# Substitutions in a nanobody against a Niabella DUF4286 protein

The surface this nanobody covered was mostly helical, with alanines and larger hydrophobic side chains interspersed with a few polar and charged ones. It belonged to a DUF4286 domain-containing protein from Niabella.

Target sequence: MKPAFIWNVTTKVAPEIHKNWLAWLKEVHIPAYLATGCFYDALVLKLLGQEEEDGFTYAVQFYARSVTDYKVFAEQHYPALHMNMMATWGADCYGFESALEVVN

Starting nanobody: QGQLVESGGGLVQPGGSLRLSCADAGSISPTDVLGWYRQAPGKERELVARIYAVNITEYADFVKGRFTISRDNAKSTLYLQMNSLKPEDTAMYYCAKLVYTRGRGPTTYWGQGTRVTVSA

In silico complex, binder last:
């Protein structure tokens, strides 16, 4: 099913936490996003062509059925989920988020 | 370290209520993921409810709105309010704490369990 909206979270992850971060992403972070009811799926993408001794970059794309579902997420859940990631990993990961409307 | 102790189990009639508590002798961090699991005799342990940071919750399908998970980080305590209990809910109930740290893989701490029996 094609989403109407994608919440994209791009994260650079220090080598020291890489395996644990991926496990946490799959077992904790993505399930928490889905449990909000605002997203129905997620795609995890690894950025290629970078120096791995400096870390790894991933894009996690959360699929929403509507812009309305995204707006509920942004208002009610985003601050907590973002804060949880930062509190768990600190300076060992950092990145940015992009709110993307699907136009096709 | 981080000893989890469940309480509040017991014998109850169908349709009754129980409130389970899980005390953590250590502390509960806002980033810890907490959950209740259950295991009936001869069956595998199964998730009942999980609470993520900041009160995002997840329930197994069989809960169907009957149970409510909550946490009190200041008291280092996890709760499960169980209403409209059915004989099928008879099991040992365990609390669990999943902790992620920078230097180690994820660690799950389990309590020893509290028995819930739902019988006429």
């Amino acid at each position: 099913m094609k989403p109407a909206f994608i919440w994209n979270v791009t994260t650079k992850v220090a080598p020291e936490i890489h395996k644990n971060w991926l496990a946490w992403l799959k077992e904790v972070h993505i399930p928490a996003y889905l449990a909000t009811g605002c997203f129905y799926d997620a795609l995890v993408l690894k950025l290629l062509g970078q120096e791995e001794e400096d870390g790894f970059t991933y894009a996690v794309q959360f699929y929403a059925r509507s812009v309305t579902d995204y707006k509920v997420f942004a208002e009610q859940h985003y601050p907590a989920l973002h804060m949880n990631m930062m509190a768990t990993w600190g300076a060992d990961c950092y990145g940015f988020e992009s709110a993307l409307e699907v136009v096709n | 370290q981080g000893q989890l102790v469940e309480s509040g189990g017991g014998l109850v009639q169908p349709g009754g209520s129980l409130r389970l508590s899980c005390a953590d002798a250590g502390s509960i961090s806002p980033t810890d993921v907490l959950g209740w699991y259950r295991q009936a005799p001869g069956k595998e342990r199964e998730l009942v409810a999980r609470i993520y940071a900041v009160n995002i919750t997840e329930y197994a399908d069989f809960v169907k709105g009957r149970f409510t998970i909550s946490r009190d980080n200041a008291k280092s305590t996890l709760y499960l309010q169980m209403n409209s209990l059915k004989p099928e809910d008879t099991a040992m109930y365990y609390c669990a704490k999943l902790v992620y740290t920078r230097g180690r893989g994820p660690t799950t701490y389990w309590g020893q369990g509290t028995r819930v029996t739902v019988s006429a």

Numbering runs sequentially along each chain and follows no antibody scheme. Every binding effect described here, like every structure, was predicted by computer rather than measured. Each trial made one substitution in the incumbent, the best binder so far, and was judged against it.

## Trial 1: Y to M at position 52

Changing Y to M at position 52, in CDR2, weakened predicted binding. The tyrosine had rested on the target's V28, P31 and A32, whereas the methionine variant could not be placed reliably. A flexible chain was probably a poor stand-in for a broad ring on this nonpolar patch.

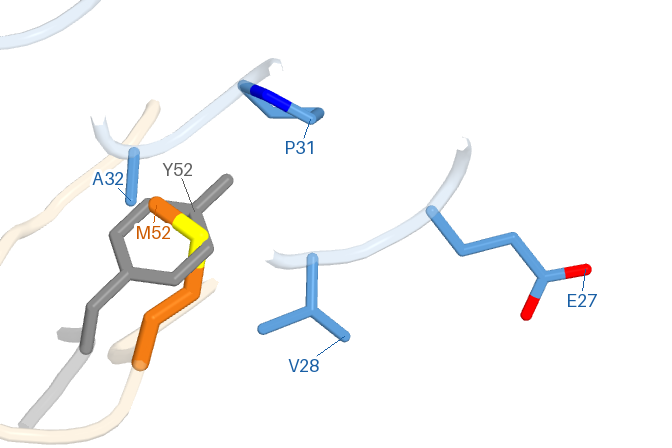
Y to M at position 52, with the old side chain gray, the new one orange and target residues E27, V28, P31 and A32 blue. The close-ups each come from a single predicted structure, whose polar contacts are dashed; only those that persist from model to model count as bonds in the text.

## Trial 2: A to R at position 53

A to R at position 53 was predicted to be very damaging. This CDR2 alanine had sat against the target's N84, and arginine left no dependable model of the complex, perhaps for lack of room.

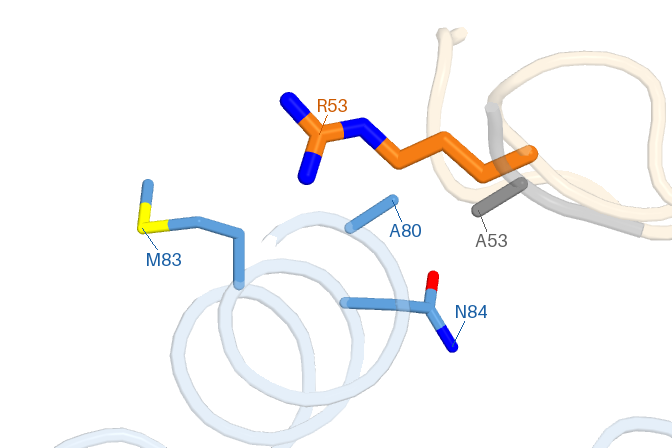
A to R at position 53, beside target A80, M83 and N84.

## Trial 3: P to G at position 106

P to G at position 106, in CDR3, came out far ahead in the prediction and was carried forward. Proline had only grazed the target's N20, and glycine made no lasting contact.

Elsewhere, binder Y100 gained a hydrogen bond to the backbone of target A23, and the backbone hydrogen bond to target N20 passed from binder R104 to R102. Binder T31 lost its packing against target T88. Proline restricts a backbone and glycine frees it, so the loop may have settled into a better fit.

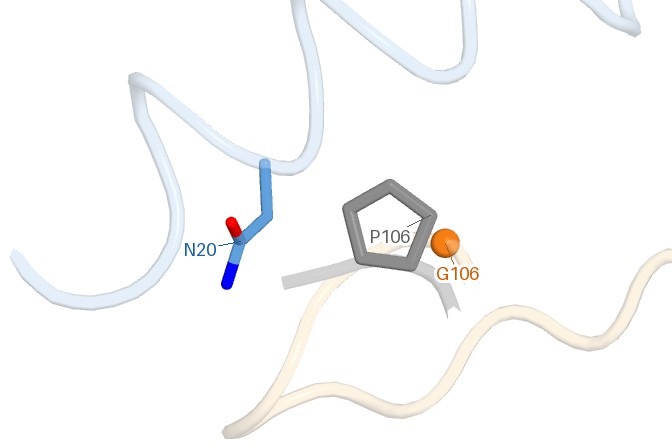
P to G at position 106, near target N20.

## Trial 4: P to L at position 30

P to L at position 30, in CDR1, was predicted to be tolerated but was not kept. Both residues merely brushed the target's N84, so leucine's extra hydrophobic surface apparently found little use.

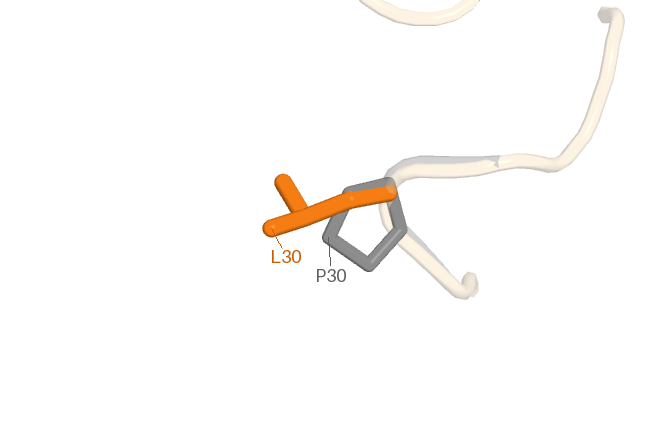
P to L at position 30, with no target residue close enough to show.

## Trial 5: G to Y at position 105

The predicted effect of G to Y at position 105 was negative. This CDR3 glycine had scarcely reached target N20, while tyrosine packed against both K19 and N20. Binder Y100 also gained packing on N20, and the backbone bond from binder R102 to N20 gave way to bonds from R104 and G106. The added contacts may have come at the price of a less favorable loop shape.

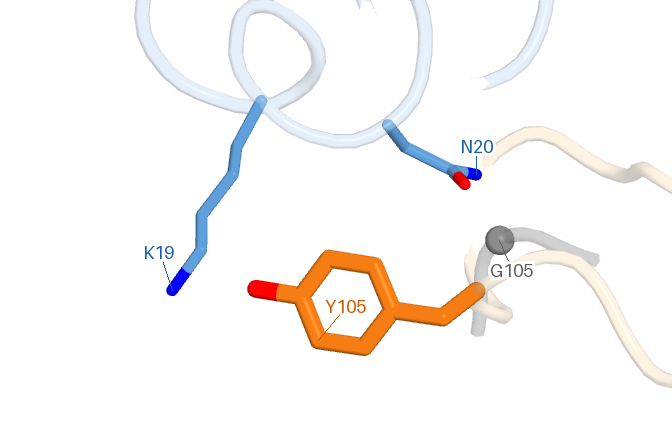
G to Y at position 105, with target K19 and N20.

## Trial 6: Y to L at position 100

With Y to L at position 100, predicted binding was much weaker. The CDR3 tyrosine had packed against target A23, W24, V28 and W89, and hydrogen-bonded to E27 and the backbone of A23 and W24. Leucine yielded no convincing bound arrangement, suggesting that a shorter, branched side chain could not fill the ring's place.

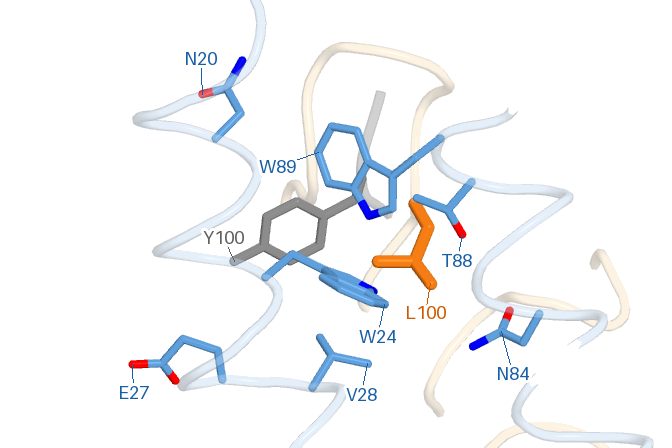
Y to L at position 100, among target residues including W24, E27, V28 and W89.

## Trial 7: R to T at position 102

R to T at position 102, in CDR3, came out behind in the prediction. Threonine kept the backbone hydrogen bond to target N20 and packed against I17 and W89, but the salt bridge to target D92 disappeared. That packing seemingly did not repay the loss of the charge pair.

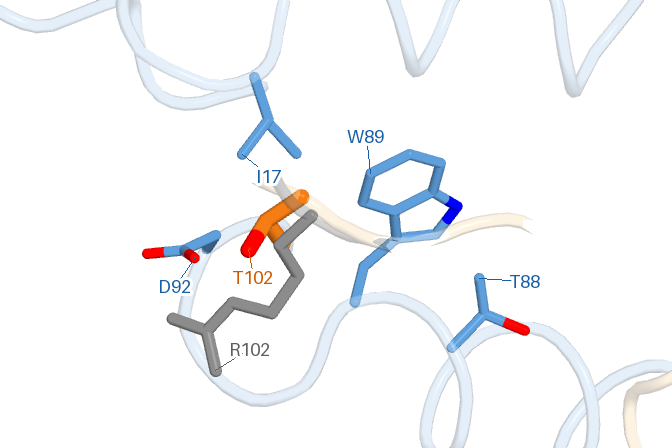
R to T at position 102, with target I17, T88, W89 and D92.

## Trial 8: Y to W at position 100

Y to W at position 100 had a strongly negative predicted effect. In place of tyrosine's packing and hydrogen bonds around target A23, W24 and E27, there was no trustworthy complex. Tryptophan is aromatic too, but its double ring was probably too large for the site.

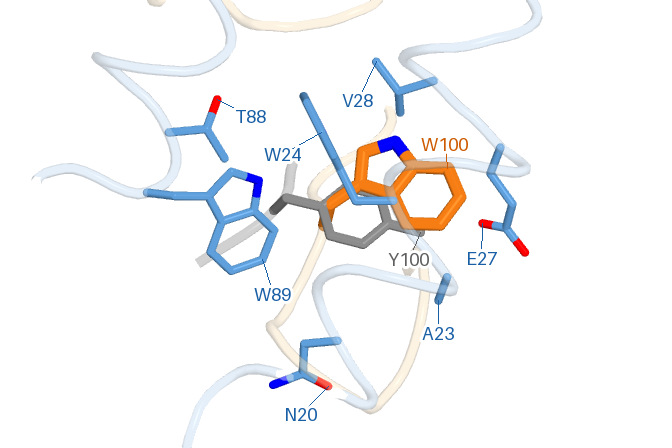
Y to W at position 100, overlaid on the incumbent's pose near target A23, W24, E27, V28 and W89.

## Trial 9: V to G at position 54

V to G at position 54 was predicted to be advantageous, and G54 joined G106 in the incumbent. The CDR2 valine had no persistent target contact by this stage, and glycine only skimmed target A80. The contacts did not explain the gain, though glycine may have eased a turn in the loop.

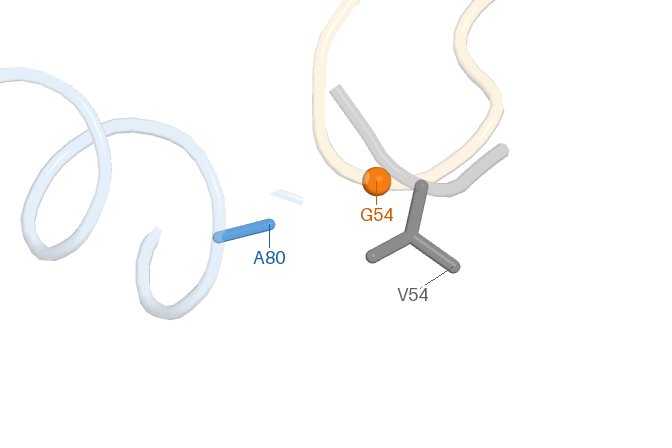
V to G at position 54, beside target A80.

## Trial 10: S to L at position 29

S to L at position 29 fell far behind in the prediction. Neither residue held a contact with the target, although binder R102 lost its packing on target W89. So small a change hardly accounted for the result, which might instead reflect a disturbed CDR1 conformation.

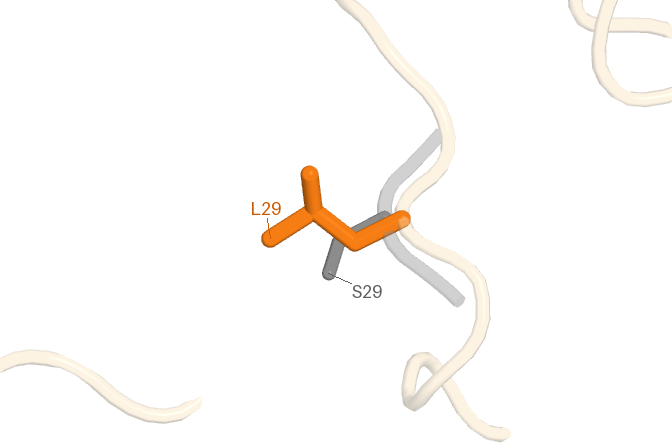
S to L at position 29, with the old binder overlaid on the new pose and no target residue near enough to draw.

## Trial 11: L to V at position 98

Predicted binding was weaker after L to V at position 98, in CDR3. Leucine had just reached the target's V28, and the shorter valine made no consistent contact. Leucine may have mattered partly as a support for its own loop.

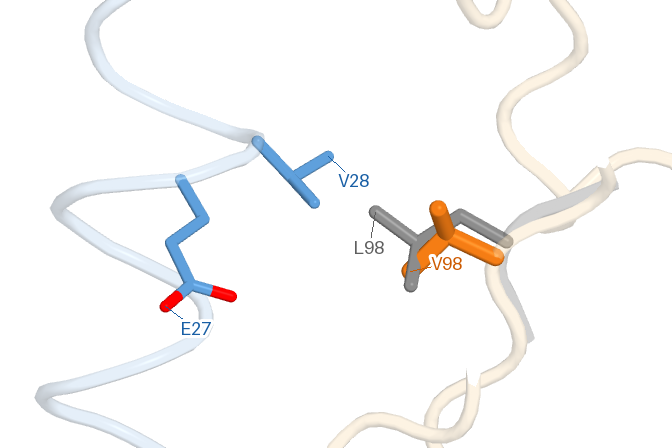
L to V at position 98, near target E27 and V28.

## Trial 12: L to F at position 98

L to F at position 98 was predicted to be severely damaging. The light touch on target V28 vanished, binder Y100 lost its packing on target W89, and binder R102 lost its backbone bond to target N20. With both a smaller and a larger residue disfavored, leucine's shape appeared to help position CDR3.

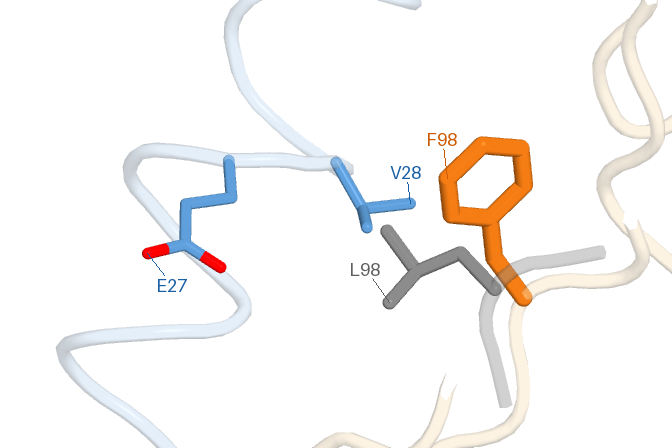
L to F at position 98, near target E27 and V28.

## Trial 13: I to V at position 56

I to V at position 56, in CDR2, made predicted binding far weaker. Isoleucine had nestled among target A35, T36, H77 and L81, while the valine variant had no well-defined placement. Valine is just one carbon smaller, which suggested that this site depended on being closely filled.

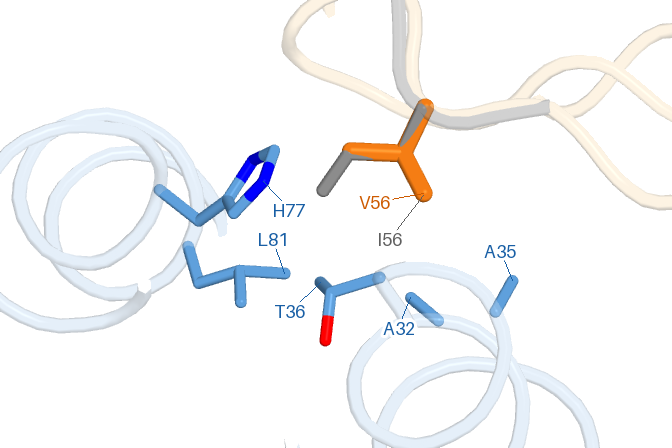
I to V at position 56, overlaid on the incumbent's pose with target A32, A35, T36, H77 and L81.

## Trial 14: R to S at position 104

R to S at position 104 left predicted binding about the same, and the incumbent stayed. Either CDR3 residue made only glancing contact with target N20, though with serine, binder R102 no longer packed on target W89. The charge at position 104 seemed dispensable.

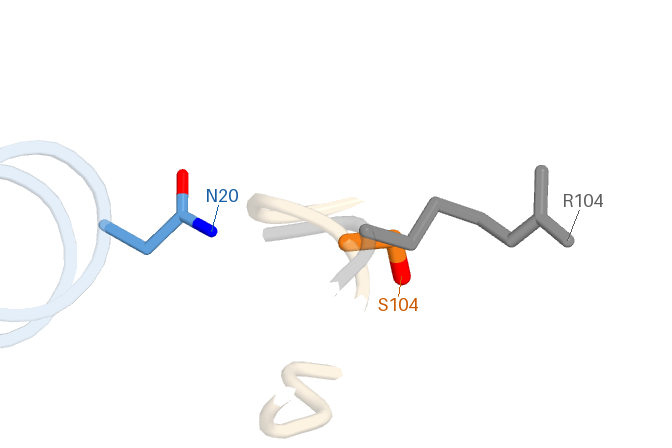
R to S at position 104, beside target N20.

## Trial 15: T to Y at position 31

The prediction put T to Y at position 31 far behind the incumbent. This CDR1 threonine had lain against target N84 and A87, and with tyrosine the binder's position became uncertain. A large ring may not have fitted so close to the helix.

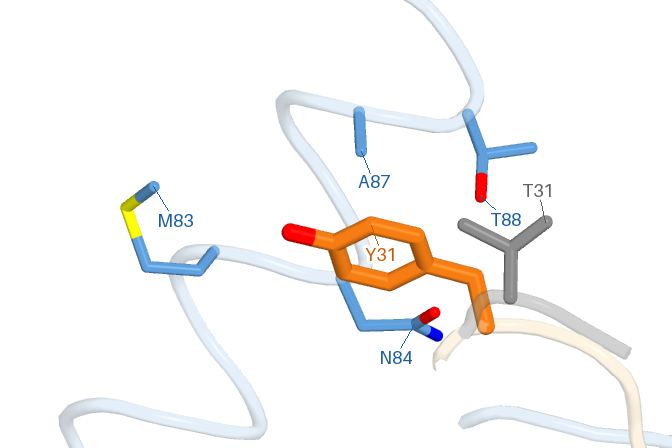
T to Y at position 31, overlaid on the incumbent's pose with target M83, N84, A87 and T88.

## Trial 16: Y to F at position 100

Y to F at position 100 was predicted to be tolerated, and tyrosine was retained. Phenylalanine preserved the packing on target A23, W24 and V28, lost that on W89, and lay against E27 instead of hydrogen-bonding to it. Set beside leucine and tryptophan, this implied that a single aromatic ring mattered more than the hydroxyl.

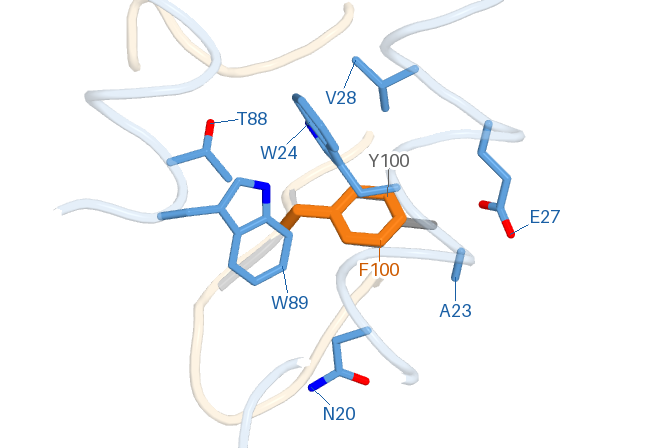
Y to F at position 100, among target residues including A23, W24, E27, V28 and W89.

## Trial 17: T to E at position 31

For T to E at position 31, the predicted effect was large and negative. Glutamate made a backbone hydrogen bond to target N84 but lacked threonine's packing on N84 and A87. As with tyrosine, the likely lesson was that this spot suited a compact side chain.

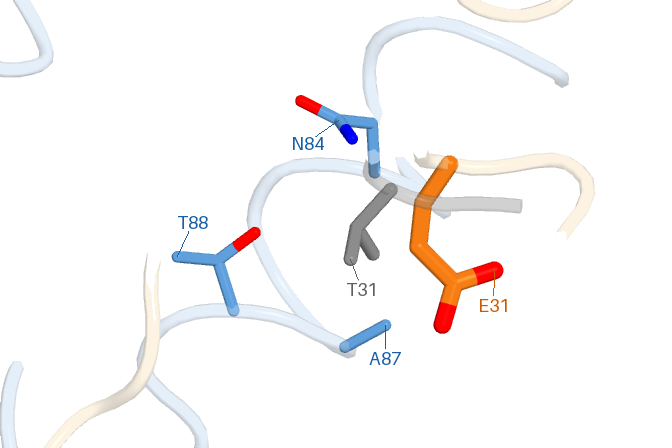
T to E at position 31, with target N84, A87 and T88.

## Trial 18: R to Y at position 104

R to Y at position 104 weakened predicted binding. Where arginine had only brushed target N20, tyrosine formed a backbone hydrogen bond to it, and binder R102 lost its own. Serine had left R102's bond intact, so the ring may have nudged the loop into a poorer arrangement.

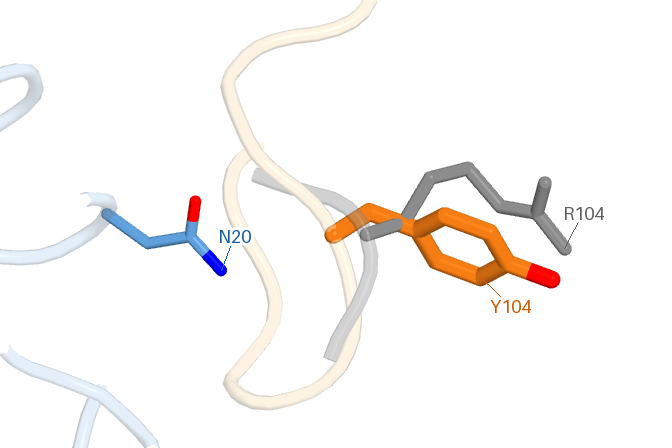
R to Y at position 104, beside target N20.

## Trial 19: R to F at position 50

R to F at position 50, in CDR2, was predicted to be highly damaging. Arginine had made marginal contact with target E27, and the phenylalanine variant could not be positioned with confidence. That contact alone explained little, although losing a positive charge near the glutamate may have contributed.

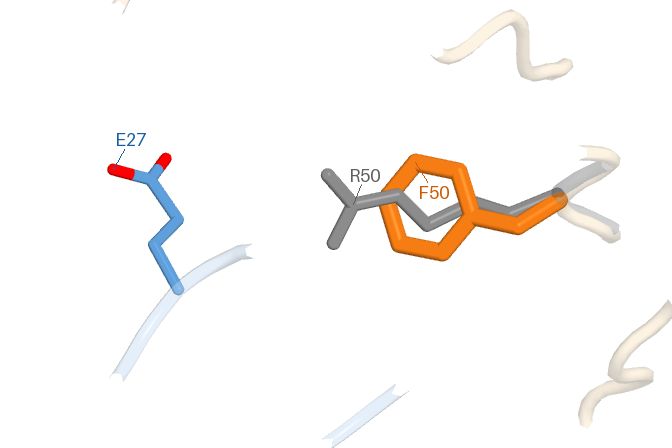
R to F at position 50, overlaid on the incumbent's pose near target E27.

## The design with G54 and G106

The best design in the series carried P to G at position 106 and V to G at position 54. It came out far ahead of the start in the prediction, with a confidently modelled interface.

Final nanobody: QGQLVESGGGLVQPGGSLRLSCADAGSISPTDVLGWYRQAPGKERELVARIYAGNITEYADFVKGRFTISRDNAKSTLYLQMNSLKPEDTAMYYCAKLVYTRGRGGTTYWGQGTRVTVSA

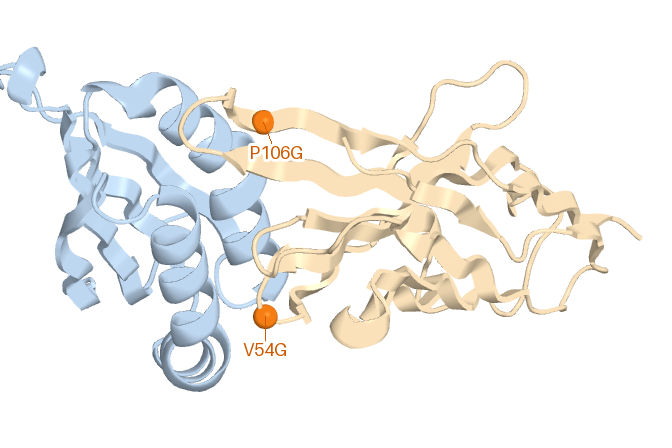
The whole final complex, with the target pale blue, the binder pale orange and the substituted positions as orange spheres.

## What this target wants from a binder

The predictions favored a single aromatic ring, Y or F, at binder position 100 against target A23, W24 and V28, and an arginine at 102 that paired with target D92 while its backbone bonded to N20. In CDR2, they preferred Y52's ring over target P31, A32 and A35, and the full length of I56 among target A35, T36, H77 and L81. Compact binder residues T31 and A53 suited the helix around target N84. Binder V33 also rested on target V28 but was never varied.

Around these contacts, the predictions favored glycine at binder positions 54, 105 and 106, along with keeping S29, R50 and L98. They argued against long or bulky side chains at 31 and 53, trimming I56, resizing L98 or the ring at 100, and placing tyrosine at 104 or 105, even where it made new contacts.